# Side-chain replacements in a minibinder for ribosomal protein bL17

The target is large ribosomal subunit protein bL17 from Wolbachia sp. subsp. Brugia malayi.

Target sequence: MKHKIKKRKLSRCTEHRLSMLKNLSISLINHEQIITTLPKAKELRPYVEKFITIAKNKNTLHGRRLLLSRLHNNKLVVDKLLNVLASRYQGCKGGYSRVMKFSTRKGDCASMAVIELVNRDVTAKGKVCDKNKEKNEVATKS

Starting binder sequence: QSPIERTIERVDSVKVGLLRLYRRLFERKEKDPKKRAKYMDIYERMIPRLVKLQAELERLFAIEEALNQ

Here is the predicted structure of the unmutated complex.
């Protein structure tokens, strides 16, 4: 039995680097604003925007299965993509996120960045978000 | 609880704390110079912790990948 050995060249990324990106994507989708290092934020931006594009264009059972396979079968994140983010960005043709870099006063430490969803849910109420209210995602408001 | 799951939780906790300080310092721009200096000091101390935790998580994913071969 093969343990995915044929897949190591699929994206020209190592599997653990993909696992890091998936973890960051889940975090960004849940919190809609996260802080990380600048290189990770730059790499994450195109990666997570592909998921939003999929949710917009393939809001079907096939699209749901595709998103689940790419996001560790995280149903909550995939449901948010399909039910909240897809409608939020229907009028956009890309540019669903932004990266804001900043440096520390201590100089040559790793450059940091905030990556966030454009028009993120800081005052969310909208009819689309009410069903996600059961998750009590209040922690992201702090 | 696996080491990967524990490390993800620690990374998320540090991210939440850092983001609160970021909002205080750079979005709301704390006006009290003493509080601003205190928040900046804590913020700068937490950055290396986040970097180390993210590196640890990446190493744990790499170990998992090697074991699944």
């Amino acid at each position: 039995m093969k343990h995915k050995i044929k897949k190591r060249k699929l994206s020209r990324c190592t599997e653990h680097r993909l696992s890091m990106l998936k973890n960051l994507s889940i975090s960004l989708i849940n919190h809609e604003q996260i802080i990380t290092t600048l290189p990770k934020a730059k790499e994450l931006r195109p990666y997570v925007e592909k998921f939003i594009t999929i949710a917009k264009n393939k809001n079907t059972l096939h699209g749901r299965r595709l998103l689940l396979s790419r996001l560790h079968n995280n149903k909550l994140v995939v449901d948010k993509l399909l039910n909240v983010l897809a409608s939020r960005y229907q009028g956009c043709k890309g540019g669903y996120s932004r990266v804001m870099k900043f440096s520390t006063r201590k100089g040559d430490c790793a450059s940091m960045a905030v990556i966030e969803l454009v028009n993120r849910d800081v005052t969310a109420k909208g009819k689309v978000c009410d069903k996600n209210k059961e998750k009590n995602e209040v922690a992201t408001k702090s | 609880q696996s080491p990967i799951e524990r490390t993800i939780e620690r990374v998320d906790s540090v991210k939440v704390g850092l983001l609160r300080l970021y909002r205080r310092l750079f979005e709301r721009k704390e006006k009290d110079p003493k509080k601003r200096a205190k928040y900046m000091d804590i913020y700068e101390r937490m950055i290396p912790r986040l970097v180390k935790l993210q590196a640890e998580l990446e190493r744990l994913f790499a170990i998992e990948e090697a074991l699944n071969q």

The effect of each replacement is inferred from predicted complexes, so all structures and outcomes here are computed, not measured.

## Step 1: R23S

Q: R23, on the binder's first helix, hydrogen-bonds to target Q33 and lies near the like charge of target R120. Relative to the starting design, is the R23S variant predicted to be a tighter or a looser binder?

A: Much looser. With serine, the binder can no longer be placed reliably on the target. Serine is probably too short to reach Q33, a loss that seems to outweigh any relief of charge repulsion. The starting design stays.

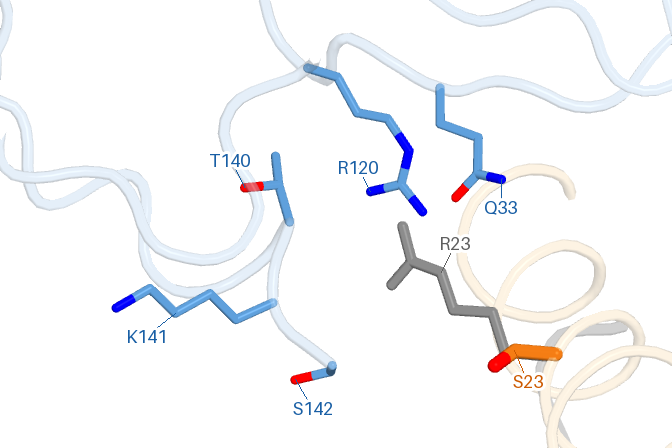
R23S laid onto the earlier design's pose, with the old side chain in gray, the new one in orange and target residues, including Q33 and R120, in blue. Only one of the repeated predictions is pictured each time, with dashes for its possible hydrogen bonds; only those that persist from model to model count as bonds in the text.

## Step 2: K38R and Q54E

Q: On the binder's second helix, K38 makes no consistent target contact, while Q54 hydrogen-bonds to target T36 and rests against target K40. Is the design expected to bind worse after K38R and Q54E?

A: No, it is predicted to bind far better, and both replacements carry forward. R38 still has no regular partner, and E54 keeps the bond to T36. A negative charge beside the positive K40 is a plausible reason for the gain, though neither replacement is tested alone.

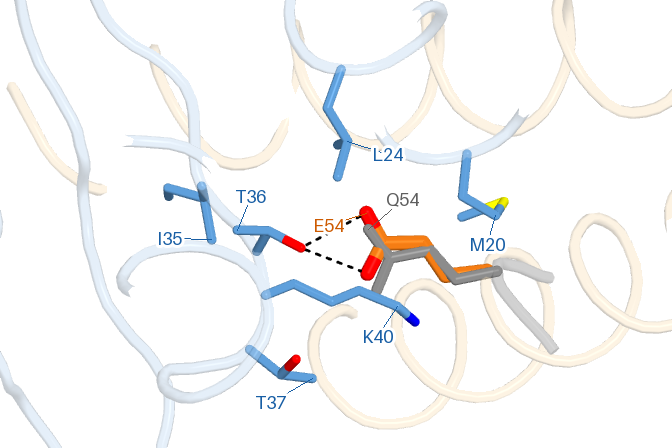
Q54E with target M20, L24, I35, T36, T37 and K40.

## Step 3: E58F

Q: Binder E58, on the second helix, lies against target H16 and M20 and forms a salt bridge with target K40. Which is modelled to bind more tightly, the E58F variant or the best design so far?

A: Neither; they look equivalent. F58 touches target H16, R17 and M20, and binder E54 gains contact with M20. The added packing may offset the lost salt bridge. The binder keeps E58.

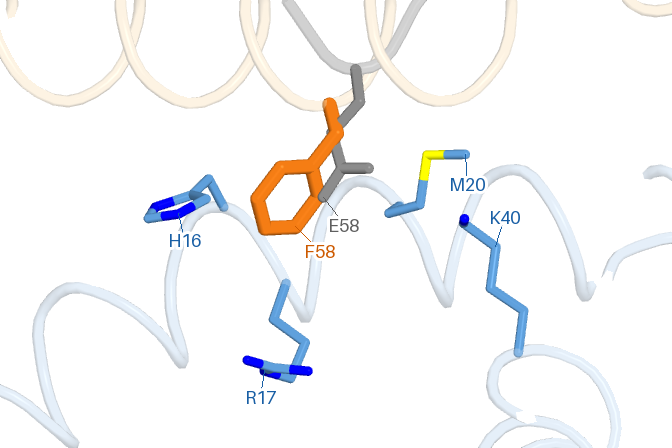
E58F with target H16, R17, M20 and K40.

## Step 4: D12L and R23Y

Q: On the binder's first helix, D12 only grazes target S27, and R23 hydrogen-bonds to target Q33. How would predicted binding shift with D12L and R23Y?

A: It would likely weaken sharply, and neither replacement is kept. No dependable arrangement of the complex emerges. The rigid tyrosine ring may be unable to reproduce arginine's bond to Q33, although leucine at position 12 could share the blame.

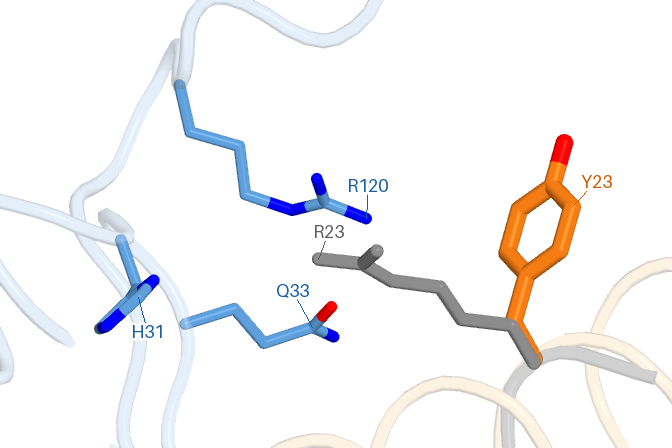
R23Y laid onto the earlier design's pose, with target H31, Q33 and R120.

## Step 5: Y43F

Q: Y43, on the binder's second helix, sits against F102 on a target strand. Is predicted binding preserved, improved or reduced following Y43F?

A: Improved, and F43 joins the best design so far. Its ring contacts target I35, F102 and T104, and binder I47 now also reaches F102. Removing the hydroxyl probably lets the ring settle against this largely nonpolar patch without burying a polar group.

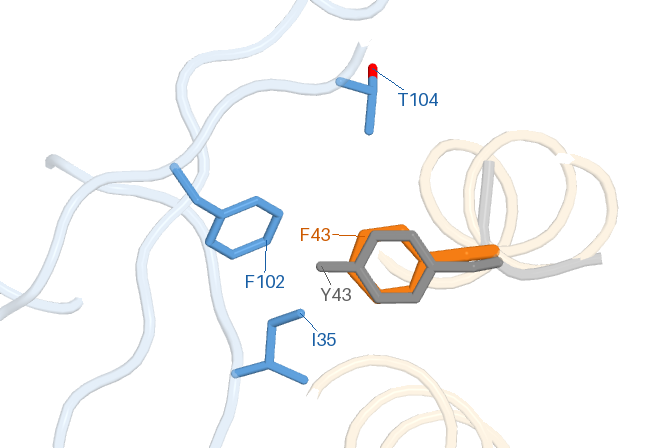
Y43F with target I35, F102 and T104.

## Step 6: R23L and A62E

Q: Binder R23 bonds to target Q33, while A62, late in the binder's second helix, touches target H16. Relative to the best design so far, is the variant with R23L and A62E modelled as a tighter or a looser binder?

A: Far looser, so both are dropped. The binder's position on the target becomes uncertain. Leucine's side chain cannot hydrogen-bond to Q33, which may explain the loss, but the effect of the new charge at position 62 cannot be separated out.

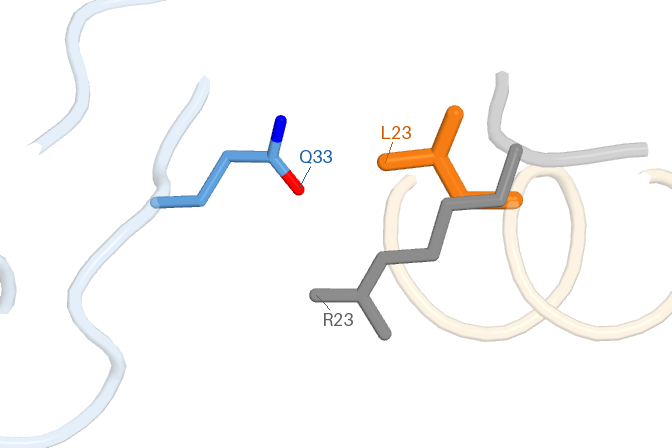
R23L with target Q33.

## Step 7: L19P

Q: L19, in the binder's first helix, lies across target strand residues Q33, I34 and I35. After L19P, is this expected to be a worse binder than the best design so far?

A: Yes, it is predicted to bind worse. P19 touches only Q33, although binder I47 gains contact with target T104. Proline covers less of the strand and, lacking a backbone amide hydrogen, probably disturbs the helix too. L19 stays.

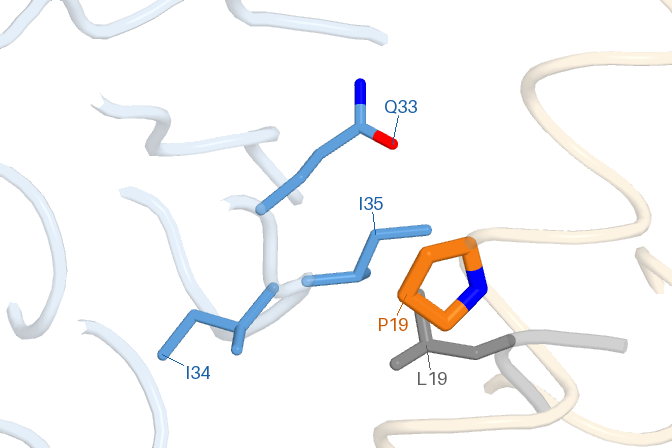
L19P with target Q33, I34 and I35.

## Step 8: E27Q and E54Y

Q: E27, on the binder's first helix, hydrogen-bonds to target Q33 and pairs with target R120, near the like charge of target E116. Binder E54 bonds to target T36 and now forms a salt bridge with target K40. Which is predicted to bind more tightly, the variant with E27Q and E54Y or the best design so far?

A: The best design so far, by a wide margin, so it stands. Q27 holds no lasting contact. Y54 lies against target M20, L24 and T36 and bonds to the backbone of target I35. Binder K15 and F26 also gain contacts, with target S27 and F102 respectively. These gains apparently cannot replace the lost salt bridges and hydrogen bonds, though either replacement could dominate.

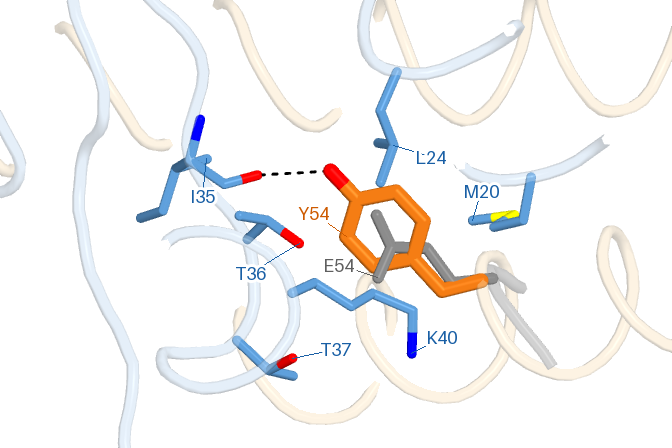
E54Y with target M20, L24, I35, T36, T37 and K40.

## Step 9: E44D

Q: E44, on the binder's second helix, meets a target loop, touching T104 and holding R105 through a salt bridge and a bond to its backbone. How would modelled binding shift if the binder took on E44D?

A: It would probably not shift. The shorter D44 retains only the salt bridge, while binder I47 picks up contact with T104. The charge pairing may be enough here. E44 is retained.

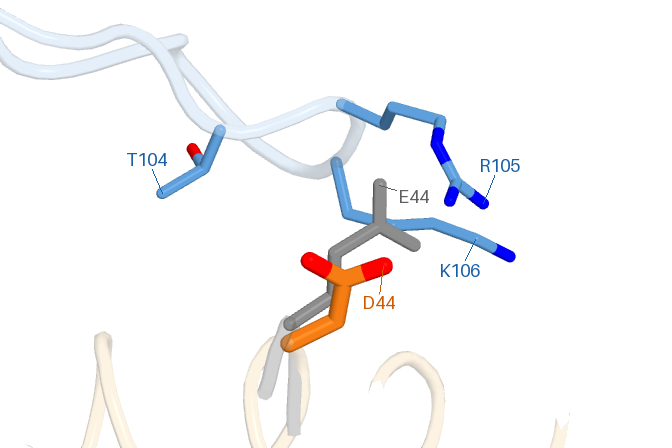
E44D with target T104, R105 and K106.

## Step 10: F61V and A62V

Q: F61, on the binder's second helix, covers H16, S19 and M20 on a target helix, and binder A62 also touches H16. Is predicted binding preserved, improved or reduced following F61V and A62V?

A: Greatly reduced, and the pair is discarded. V62 still meets H16, but V61 makes no sustained contact. Binder L50, V51 and E54 lose their respective contacts with target I35, M112 and T36. Valine may be too short at position 61, and adjacent beta-branched residues may also destabilize the helix.

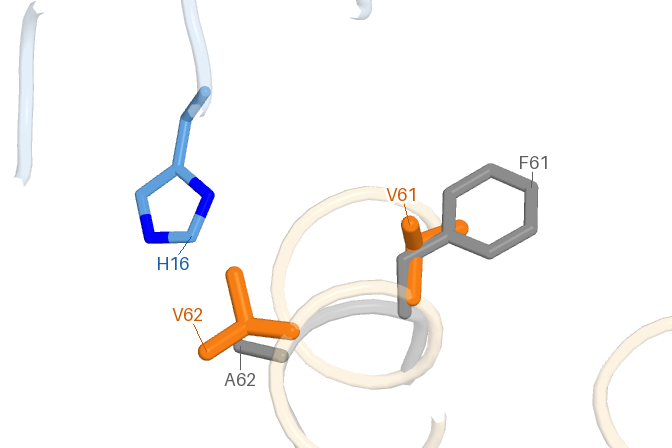
F61V and A62V with target H16, the old binder laid onto the new pose.

## Step 11: L19V and A62H

Q: Binder L19 spans target Q33, I34 and I35, and binder A62 rests on target H16. Relative to the best design so far, is the variant with L19V and A62H expected to bind more tightly or more loosely?

A: Neither; predicted affinity is about the same. V19 covers the same strand residues, H62 touches and hydrogen-bonds to H16, and binder D12 gains a bond to target H31. A smaller nonpolar residue seems adequate at position 19, and the new bonds may merely replace bonds to water. Neither replacement carries forward.

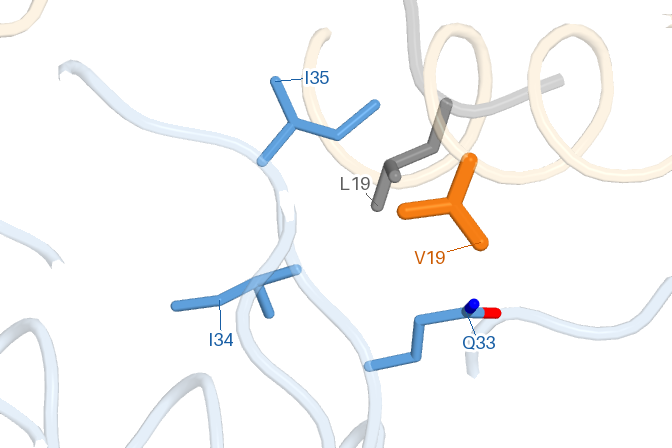
L19V with target Q33, I34 and I35.

## Step 12: F61E

Q: The ring of binder F61 lies over target H16, S19 and M20. After F61E, is this expected to be a worse binder than the best design so far?

A: Yes, it is predicted to bind far worse. E61 just brushes H16, and the binder moves on the target. Binder L50 and L57 lose contact with target I35 and M20 respectively, and binder E54 loses its bond to target T36. A carboxylate probably cannot supply the nonpolar packing that seats this helix. F61 stays.

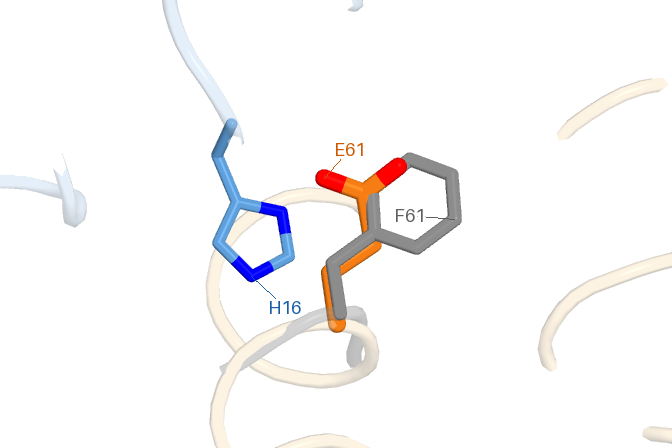
F61E with target H16, the old binder laid onto the new pose.

## Step 13: K15N

Q: K15, on the binder's first helix, makes only glancing contact with target L24, I34, I35 and T36. Which is modelled to bind more tightly, the K15N variant or the best design so far?

A: The K15N variant, which becomes the best design so far. N15 fits against I34 and I35 and hydrogen-bonds to the I35 backbone. Binder D12 gains a bond to target H31, and binder E54 reaches target M20. A neutral amide probably suits this strand's backbone better than a long, charged lysine does.

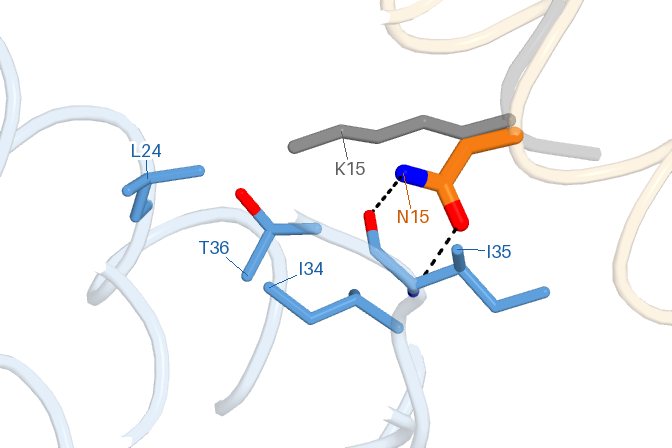
K15N with target L24, I34, I35 and T36.

## Step 14: N15Q and I47L

Q: Binder N15 touches target I34 and I35 and bonds to the latter's backbone. I47, on the binder's second helix, contacts target F102, C109 and M112. How would predicted binding shift with N15Q and I47L?

A: It would probably not shift. Q15 makes the same contacts, suggesting that either amide can serve. L47 keeps F102 and M112 but loses C109, and binder E54 slips off target M20, at no evident overall cost. N15 and I47 remain.

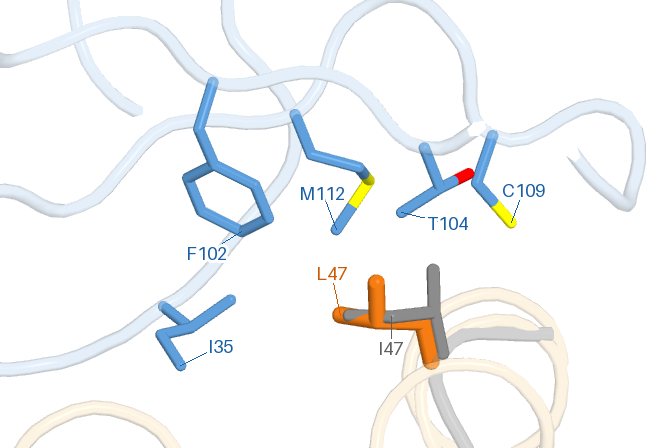
I47L with target I35, F102, T104, C109 and M112.

## Step 15: V51I

Q: V51, on the binder's second helix, leans on target M112. Is computed binding preserved, improved or reduced following V51I?

A: Preserved. I51 touches the same methionine and finds no new partner, so its extra carbon probably adds little useful packing. The binder keeps V51.

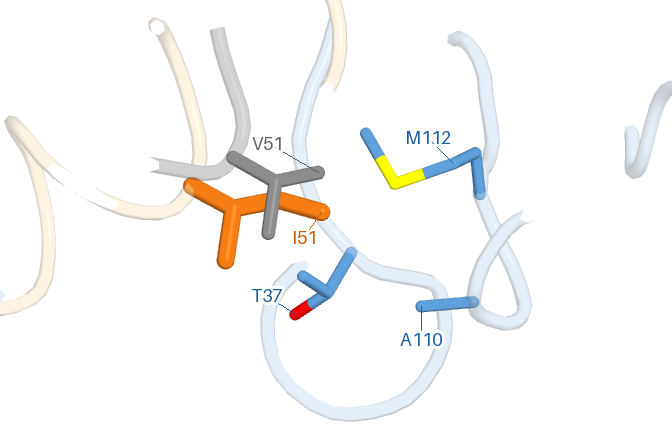
V51I with target T37, A110 and M112.

## Step 16: F61L

Q: Binder F61 now contacts target H16, S19, M20 and N23. Relative to the best design so far, is the F61L variant predicted to be a tighter or a looser binder?

A: Neither; modelled affinity roughly matches. L61 keeps all those partners except N23. Binder D12 gains a bond to target S27, while binder E58 loses its contacts with target H16 and R17. Leucine seems large and nonpolar enough to stand in for the ring, unlike valine or glutamate. F61 is retained.

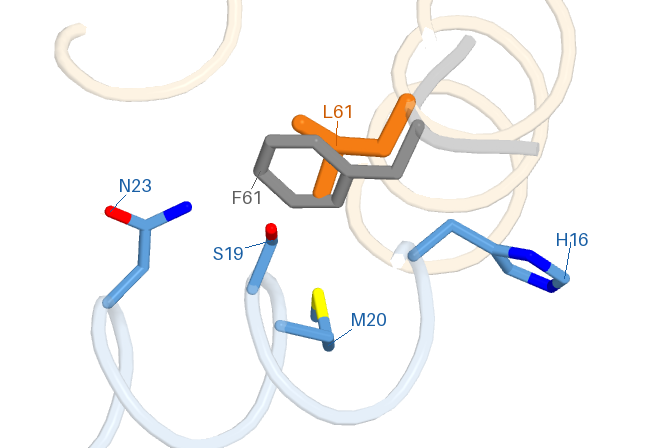
F61L with target H16, S19, M20 and N23.

## Step 17: E54P

Q: Binder E54 touches target M20, hydrogen-bonds to target T36 and forms a salt bridge with target K40. After E54P, is this expected to be a worse binder than the best design so far?

A: Yes, it is predicted to bind much worse, so E54 stays. P54 has no stable partner and the binder shifts. Binder D12 loses its bond to target H31, and binder N15 no longer rests against target I34 and I35. Proline removes the carboxylate and probably distorts the second helix as well.

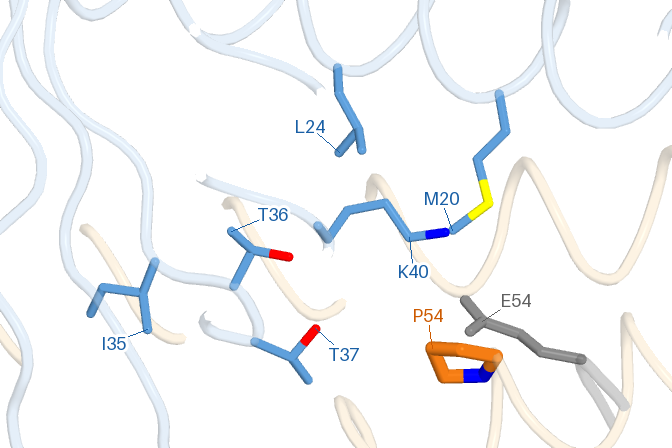
E54P with target M20, L24, I35, T36, T37 and K40.

## The design with K15N, K38R, Y43F and Q54E

The best design overall carries these four replacements and is predicted to bind far better than the start, with a confidently modelled interface.

Final binder sequence: QSPIERTIERVDSVNVGLLRLYRRLFERKEKDPKKRARYMDIFERMIPRLVKLEAELERLFAIEEALNQ

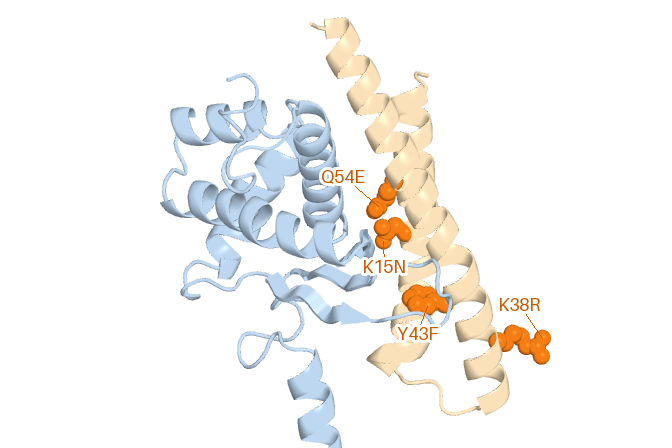
The whole final complex, with the target in pale blue, the binder in pale orange and the side chains that differ from the start as orange spheres.

## What this target wants from a binder

Along the binder's first helix, the predictions favor side chains that engage the target strand from Q33 to I35: an amide at position 15 to bond to its backbone, leucine or perhaps valine at 19 to cover it, and arginine at 23 to reach Q33. Glutamate at 27, paired with target R120, also looks worth keeping, though it is never changed alone.

Along the second helix, they favor phenylalanine over tyrosine at 43, against target I35 and F102, and aliphatic residues at 47 and 51, against target M112. Glutamate at 54 appears to suit target T36 and K40. Position 61 calls for a large nonpolar residue, phenylalanine or leucine, over target H16, S19 and M20. Binder positions 44 and 58 tolerate the replacements tried.

The predictions argue against giving up binder R23, placing a short or acidic residue at 61, and putting proline into the helices at 19 or 54. New contacts alone do not ensure tighter predicted binding, especially when existing salt bridges and hydrogen bonds are lost in exchange.